# Antibody variants against an exposed loop of a FeoA-like protein

The antibody covers a loop rich in proline and leucine, flanked by charged side chains from neighbouring strands and a helix. This surface belongs to a bacterial ferrous iron transporter FeoA-like domain-containing protein.

Target sequence: MTLADLKVGNRARIVELAGEDETVERLMEMGLTEGTEFSLVRFAPLGDPLEIKTRGYHLSLRKADAANIKVEPING

Starting Fv: VH: QITLKESGPTLVKPTQTLTLTCTFSGFSLTSSEIGVSWIRQPPGKALEWLALIFGDDDKFNNPSLKSRLTVTKDTSKNQVVLTMTNMDPVDTATYYCARTEKEIGFTYWGQGTLVTVSS VL: DIQMTQSPSSLSTSVGDRVTITCRASQGIDIYLAWYQQKPGKAPKLLIYEASKLHSGVASRFSGSGSGTDFTFTISSLQPEDVATYFCQQDAGNASTFGQGTKLEIK

Modelled complex:
């Protein structure tokens, strides 16, 4: 499943970054690396972008970029 | 052919509750990708987004007006209803409903209805 | 809330001229900006979404560019039917917000 598949309030961990090298590099520069834990905080009213919270800060992501981030759910 | 039409009172007294109905045709409000928004425009001023409801009943209200706004839908009647409490003369505006496409915007608009709030 | 500031507030120019309208966001909104056209007495019409994508059925003389906080809307060659007020709109924040508008007239 990808980050784009989550619902508001879901928590997850990044397991893989997919896509072209430039996309992967940009996501890593945002701090989105394998093992990173986060929660999905909100969607913009028109459904894009979405916002996650990780390491005490909020990060806005394009839905297309979120679709390149493979995740696994976290209980709790 | 997609159409939307706003209906409701055109004159409301201060403190009263406004109820507007958007009746639409040419699409069904059943998908998470399609919604209906309410947007208003005071005479000669900027548009202001009020509320949005999607076919899966996901809802968004403008935070500056959130306590005053309620948006609901009746899928079987192809209707979306806006309720706005405690009307004031500054709320005088043309009220539009618009078909909203996720990730695109307000793609089809009704003709609008002018609501005047006056004693 | 994210404030959108348009400039100029009004513009008068000639048929065939290139028109440029700018919009600035109070904080970064990436590409989540749209442009609407509104003729007097009519509902707005979506022209451009995601800063630069032309909506279906919109004439190719309309274009948009920008990302982050600074955005530009362009009419490559002004036509008589383009007399209208133009609004930018952001959808990156908790509420969608619109610019004050730019009234475009033919001199």

Numbering is sequential along each chain. Antibody residues are marked VH or VL, and unmarked residues are the target's. All structures and outcomes here come from computational prediction, with nothing measured in a laboratory.

The loop runs from A44 to P49, with R42, F43 and E51 on strands, R62 in another loop and K63 on a helix. In the starting design, VH W49, VH L52 and VH F60 gather around P45, while the backbone of VL A92 hydrogen-bonds to R42. Each step modifies the running best, initially this design, and is compared with it.

## Step 1: VH T100F / VL D30V

VH T100 in CDR-H3 grazes L46, and VL D30 in CDR-L1 forms a salt bridge with R62. Swapping them for phenylalanine and valine is expected to hurt. No reliable pose emerges. Valine cannot pair with arginine's charge, which may matter, but the phenylalanine could also be responsible.

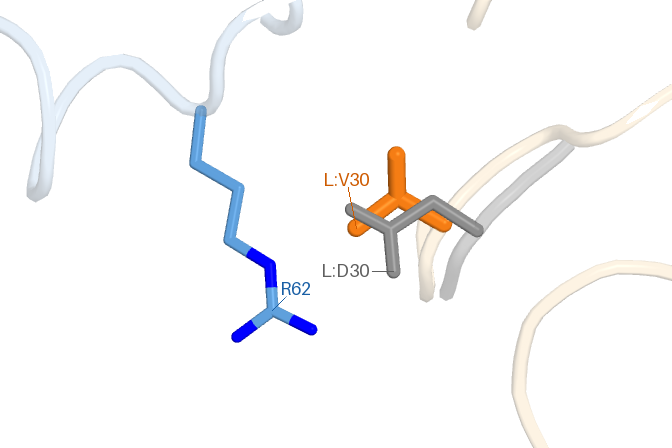
VL D30V near R62, laid onto the earlier pose, with the old side chain gray, the new one orange and the target blue. Only one of the repeated predictions is pictured each time, with dashes for its possible hydrogen bonds; some don't hold up in repeat predictions, and the text doesn't count them.

## Step 2: VH L52Y / VL D91Y

Tyrosines replace VH L52 in CDR-H2, which rests against P45, and VL D91 in CDR-L3, which contacts P45 and L46 and hydrogen-bonds to the L46 backbone. The variant is expected to be a weaker binder. Its placement is uncertain, though either ring might crowd the loop.

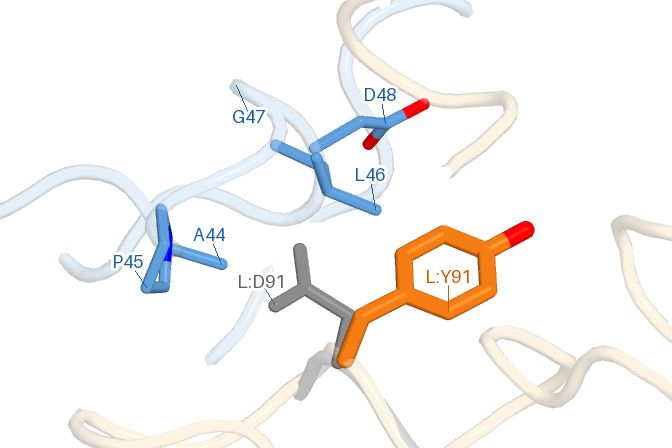
VL D91Y, overlaid on the earlier pose, beside A44 through D48.

## Step 3: VH F54P

VH F54 in CDR-H2, only lightly in contact with P45, becomes proline. This swap is expected to hurt, and the complex cannot be modelled with confidence. Proline removes the aromatic ring and constrains the backbone, either of which could disturb the surface that receives P45.

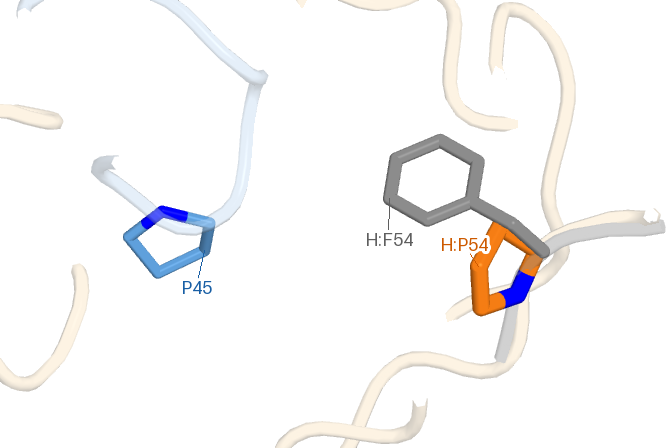
VH F54P next to P45, superimposed on the earlier pose.

## Step 4: VL D91P/G93K

Proline replaces VL D91, the partner of the L46 backbone, and lysine replaces VL G93, whose backbone hydrogen-bonds to R42. A weaker binder is expected. There is no dependable pose to inspect, but adding proline and removing glycine could each reshape CDR-L3.

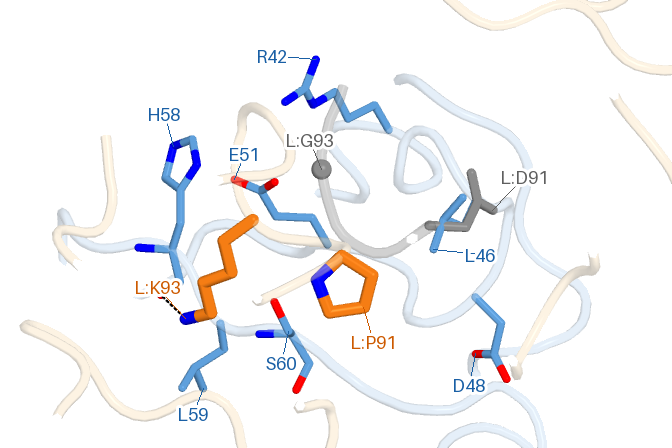
VL D91P/G93K with target residues including R42, L46, D48 and E51.

## Step 5: VH K102I

VH K102 in CDR-H3 lies against G47. Isoleucine in its place is expected to hurt. The new contacts are unresolved; perhaps a branched, nonpolar side chain suits this spot less than flexible, charged lysine.

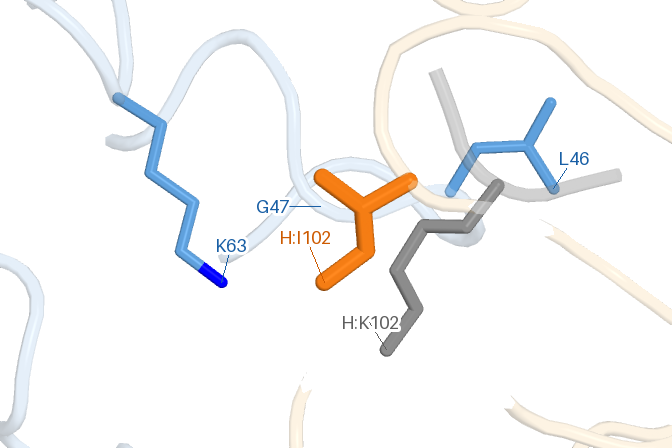
VH K102I alongside L46, G47 and K63.

## Step 6: VH G105N / VL Q89F

VH G105 in CDR-H3 and VL Q89 in CDR-L3 both brush L46. With asparagine and phenylalanine there, the design is expected to be a weaker binder. It has no convincing pose. Both swaps add bulk and might leave L46 too little room.

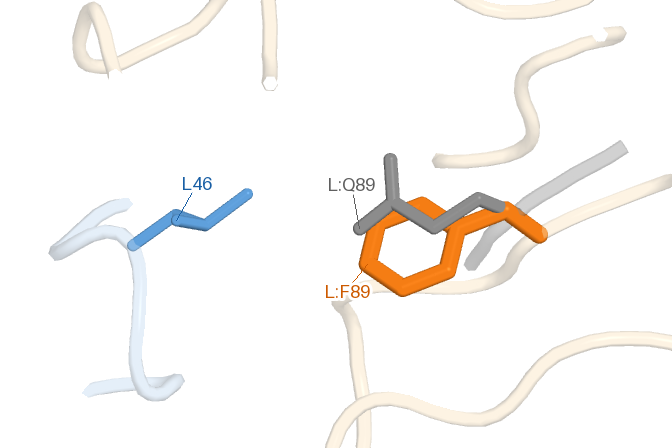
VL Q89F beside L46.

## Step 7: VH F54Y

Tyrosine adds a hydroxyl to VH F54, at the fringe of P45. The swap is expected to help, and this variant becomes the running best. VH Y54 hydrogen-bonds to the P45 backbone. The likely benefit is that it keeps the ring while turning a glancing contact into a directional one.

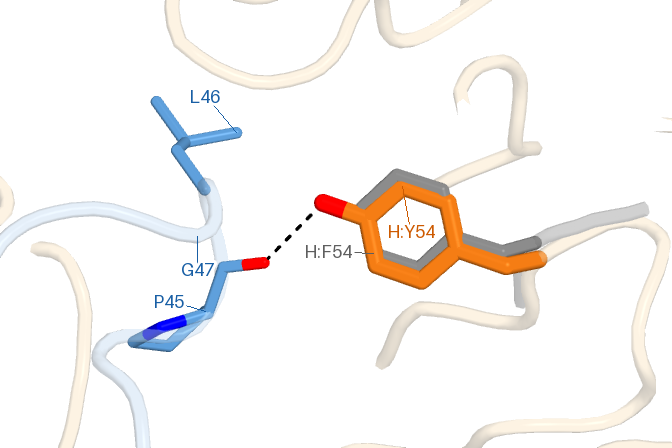
VH F54Y with P45, L46 and G47.

## Step 8: VH G105V

VH G105, which just reaches L46, becomes valine. The result is expected to be a much weaker binder, and its position on the target is unclear. Like the earlier pair containing asparagine, it suggests that this site needs glycine's small size or backbone freedom.

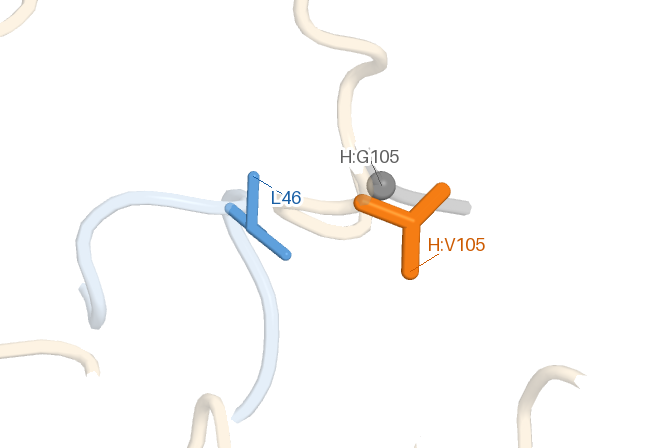
VH G105V near L46, placed on the earlier pose.

## Step 9: VH Y54I / VL G93D

Isoleucine replaces VH Y54, which bonds to the P45 backbone, and aspartate replaces VL G93, whose backbone bonds to R42. Together they are expected to hurt badly. No trustworthy pose results. Isoleucine cannot supply tyrosine's hydrogen bond, a plausible cost, although the aspartate's share is unknown.

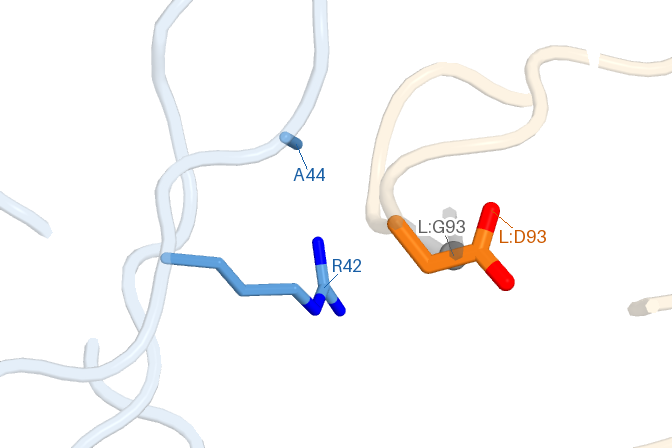
VL G93D with R42 and A44, laid onto the earlier pose.

## Step 10: VH K102F

Phenylalanine takes the place of VH K102, which contacts G47. A far weaker binder is expected, with no settled pose. Since isoleucine also fares poorly, the position probably favors lysine's charge or flexibility over hydrophobic bulk.

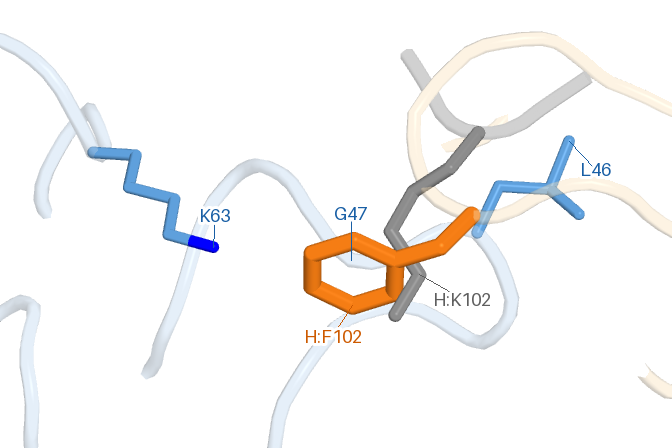
VH K102F shown with L46, G47 and K63.

## Step 11: VL D91S

VL D91, touching P45 and L46 and bonded to the L46 backbone, shrinks to serine. This design is expected to be a stronger binder and takes over as the running best. VL S91 keeps only the packing against L46, and the bond from VL G93 to R42 also disappears, so the contacts do not explain the gain. Removing a negative charge near D48 and the nonpolar part of the loop may outweigh those losses.

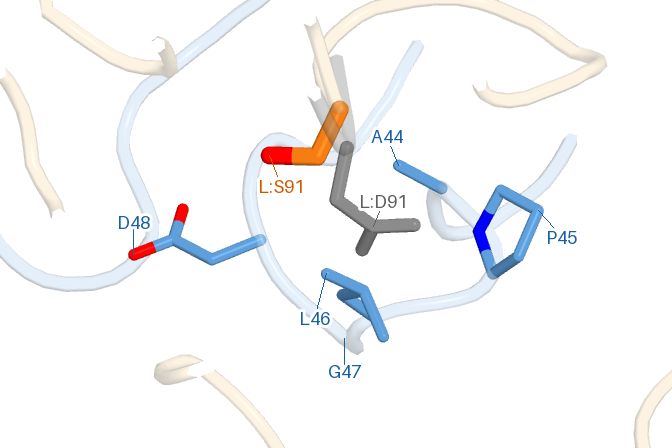
VL D91S beside the stretch from A44 to D48.

## Step 12: VL Y32M/G93M

VL Y32 in CDR-L1 hydrogen-bonds to D48 and lies against D48 and P49, while VL G93 now only skims R42, A44 and P45. Methionine at both positions is expected to hurt. VL M32 contacts D48 and R62, and VL M93 grazes A44 and P45. Losing the ring against P49 may contribute, but the swaps are not separated.

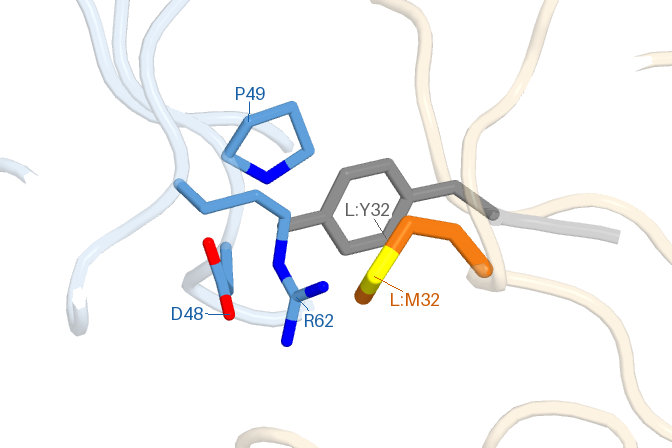
VL Y32M among D48, P49 and R62.

## Step 13: VH Y54I

VH Y54, hydrogen-bonded to the P45 backbone, becomes isoleucine with no accompanying swap. This is expected to hurt greatly. Although no reliable pose is available, the loss traces to this position alone, supporting the inference that tyrosine's ring and hydroxyl anchor the loop.

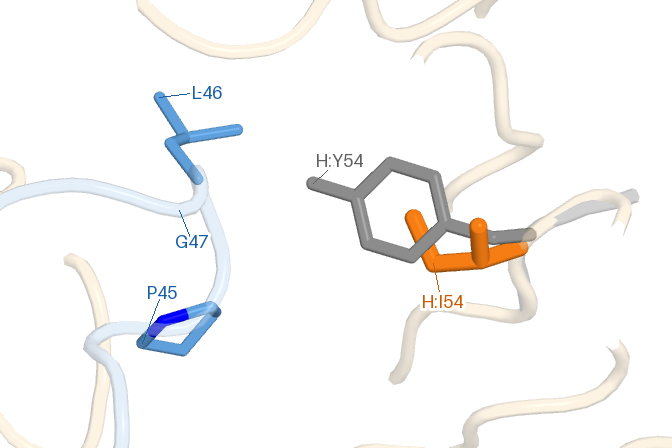
VH Y54I, overlaid on the earlier pose, with P45, L46 and G47.

## Step 14: VL N94F

VL N94 in CDR-L3 leans on R42 and hydrogen-bonds to it. With phenylalanine there, binding is expected to stay about the same, and the running best stands. VL F94 still contacts R42, and a ring against arginine may compensate for the missing bond.

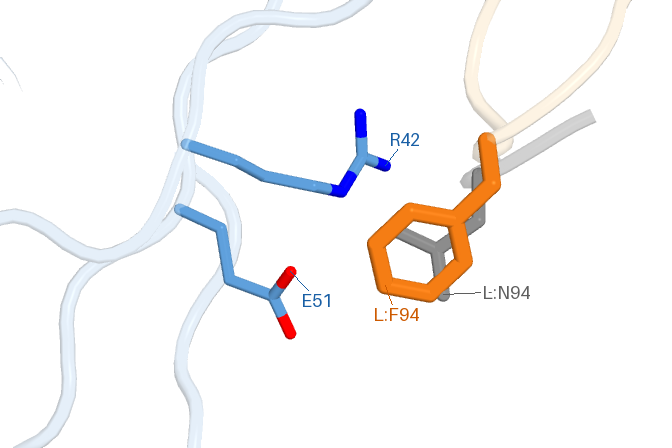
VL N94F near R42 and E51.

## Step 15: VL N94Y/S96I

Tyrosine replaces VL N94 beside R42, and isoleucine replaces VL S96, a CDR-L3 residue with no consistent target contact. The pair is expected to help, and both swaps enter the running best. VL Y94 rests on R42 and hydrogen-bonds to E51, while VL I96 settles against P45 and L46. The gain could come from the new polar link, the added nonpolar cover for the loop, or both.

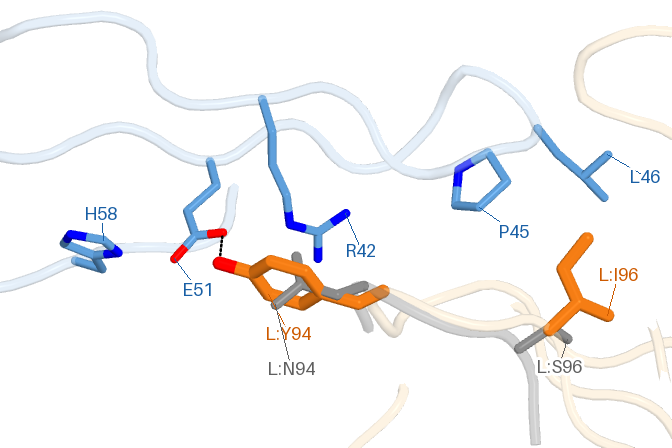
VL N94Y/S96I with R42, P45, L46, E51 and H58.

## Step 16: VH E103D

VH E103 in CDR-H3 makes a backbone-to-backbone hydrogen bond with L46, forms a salt bridge with K63 and touches the like-charged D48. Shortening it to aspartate is expected to make little difference, and the swap is not kept. VH D103 stays near D48 without packing against it and retains the bond and the bridge, which probably explains the tolerance.

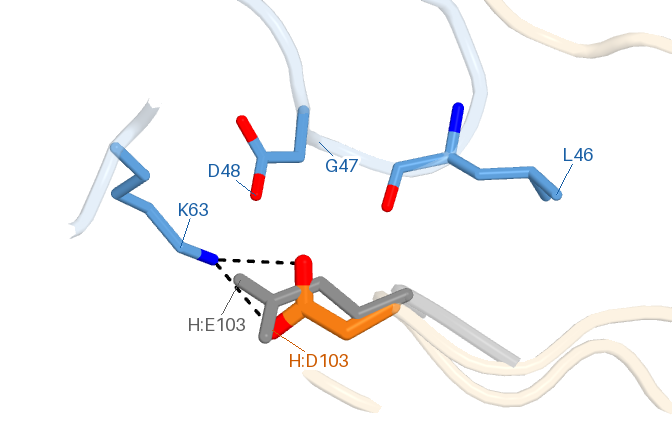
VH E103D beside L46, G47, D48 and K63.

## Step 17: VL S91M

VL S91, in contact with L46, grows to methionine. The variant is expected to be a weaker binder. VL M91 still meets L46, and VL Y32 gains contact with R62, so the contacts offer no clear cause. The position may simply favor a small polar side chain.

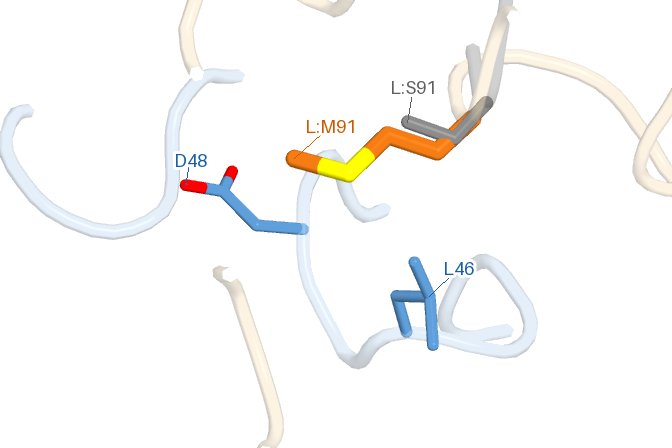
VL S91M with L46 and D48.

## Step 18: VH E103G / VL Y32H

Glycine replaces VH E103, the partner of L46 and K63, and histidine replaces VL Y32, which bonds to D48 and touches P49. Binding is expected to be roughly unchanged, leaving the running best in place. VH G103 keeps the backbone bond to L46 but loses the salt bridge, and VL H32 lies against D48 and P49 without the hydrogen bond. The lost interactions may be dispensable, or offset by new packing of VL D30 and VL I31 against R62.

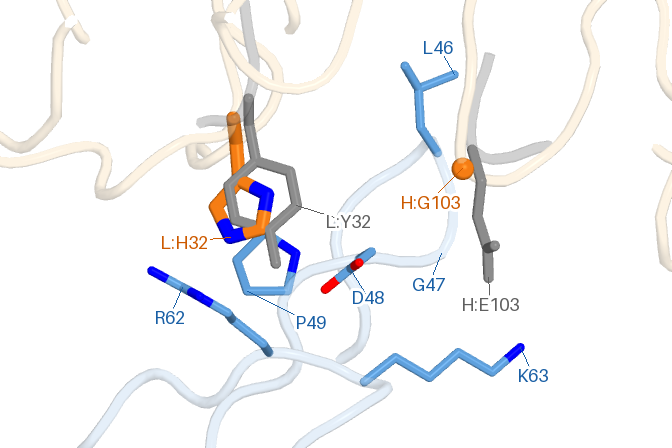
VH E103G / VL Y32H with L46 through P49, R62 and K63.

## The design with VH F54Y / VL D91S/N94Y/S96I

The best design overall carries the swaps from steps 7, 11 and 15. It is expected to be a much stronger binder than the start, and its interface is predicted with moderate confidence.

Final Fv: VH: QITLKESGPTLVKPTQTLTLTCTFSGFSLTSSEIGVSWIRQPPGKALEWLALIYGDDDKFNNPSLKSRLTVTKDTSKNQVVLTMTNMDPVDTATYYCARTEKEIGFTYWGQGTLVTVSS VL: DIQMTQSPSSLSTSVGDRVTITCRASQGIDIYLAWYQQKPGKAPKLLIYEASKLHSGVASRFSGSGSGTDFTFTISSLQPEDVATYFCQQSAGYAITFGQGTKLEIK

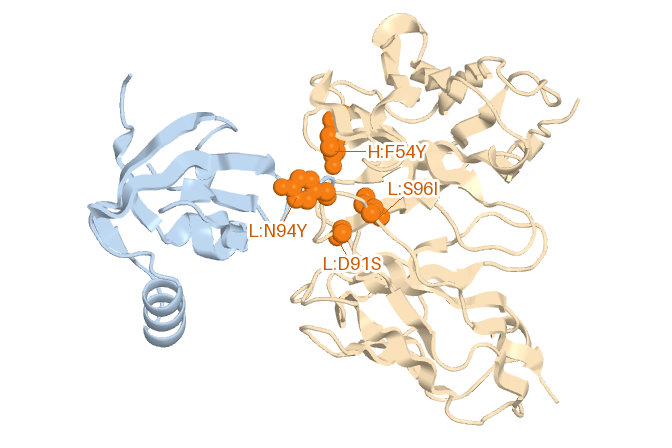
The whole final complex, with the target pale blue, the antibody pale orange and side chains that differ from the start as orange spheres.

## What this target wants from a binder

The predictions favor a close fit around P45 and L46, combining nonpolar cover with hydrogen bonds to the loop's backbone. VH W49, VH L52, VH F60 and VL I96 provide the cover, while tyrosine at VH 54 and the main chain of VH 103 provide the bonds. Nearby, the preferred residues are small, uncharged serine at VL 91, glycine at VH 105 and flexible lysine at VH 102.

The charged rim appears more tolerant. Tyrosine at VL 94 spans R42 and E51 and is favored together with VL I96. A ring at VL 32 seems to suit D48 and P49, and VL D30 pairs with R62, whereas the salt bridge to K63 may be optional.

The predictions argue against proline or isoleucine at VH 54, hydrophobic replacements at VH 102, and added bulk at VH 105 or VL 91. Replacing VL G93 also warrants caution, although that evidence comes only from paired swaps.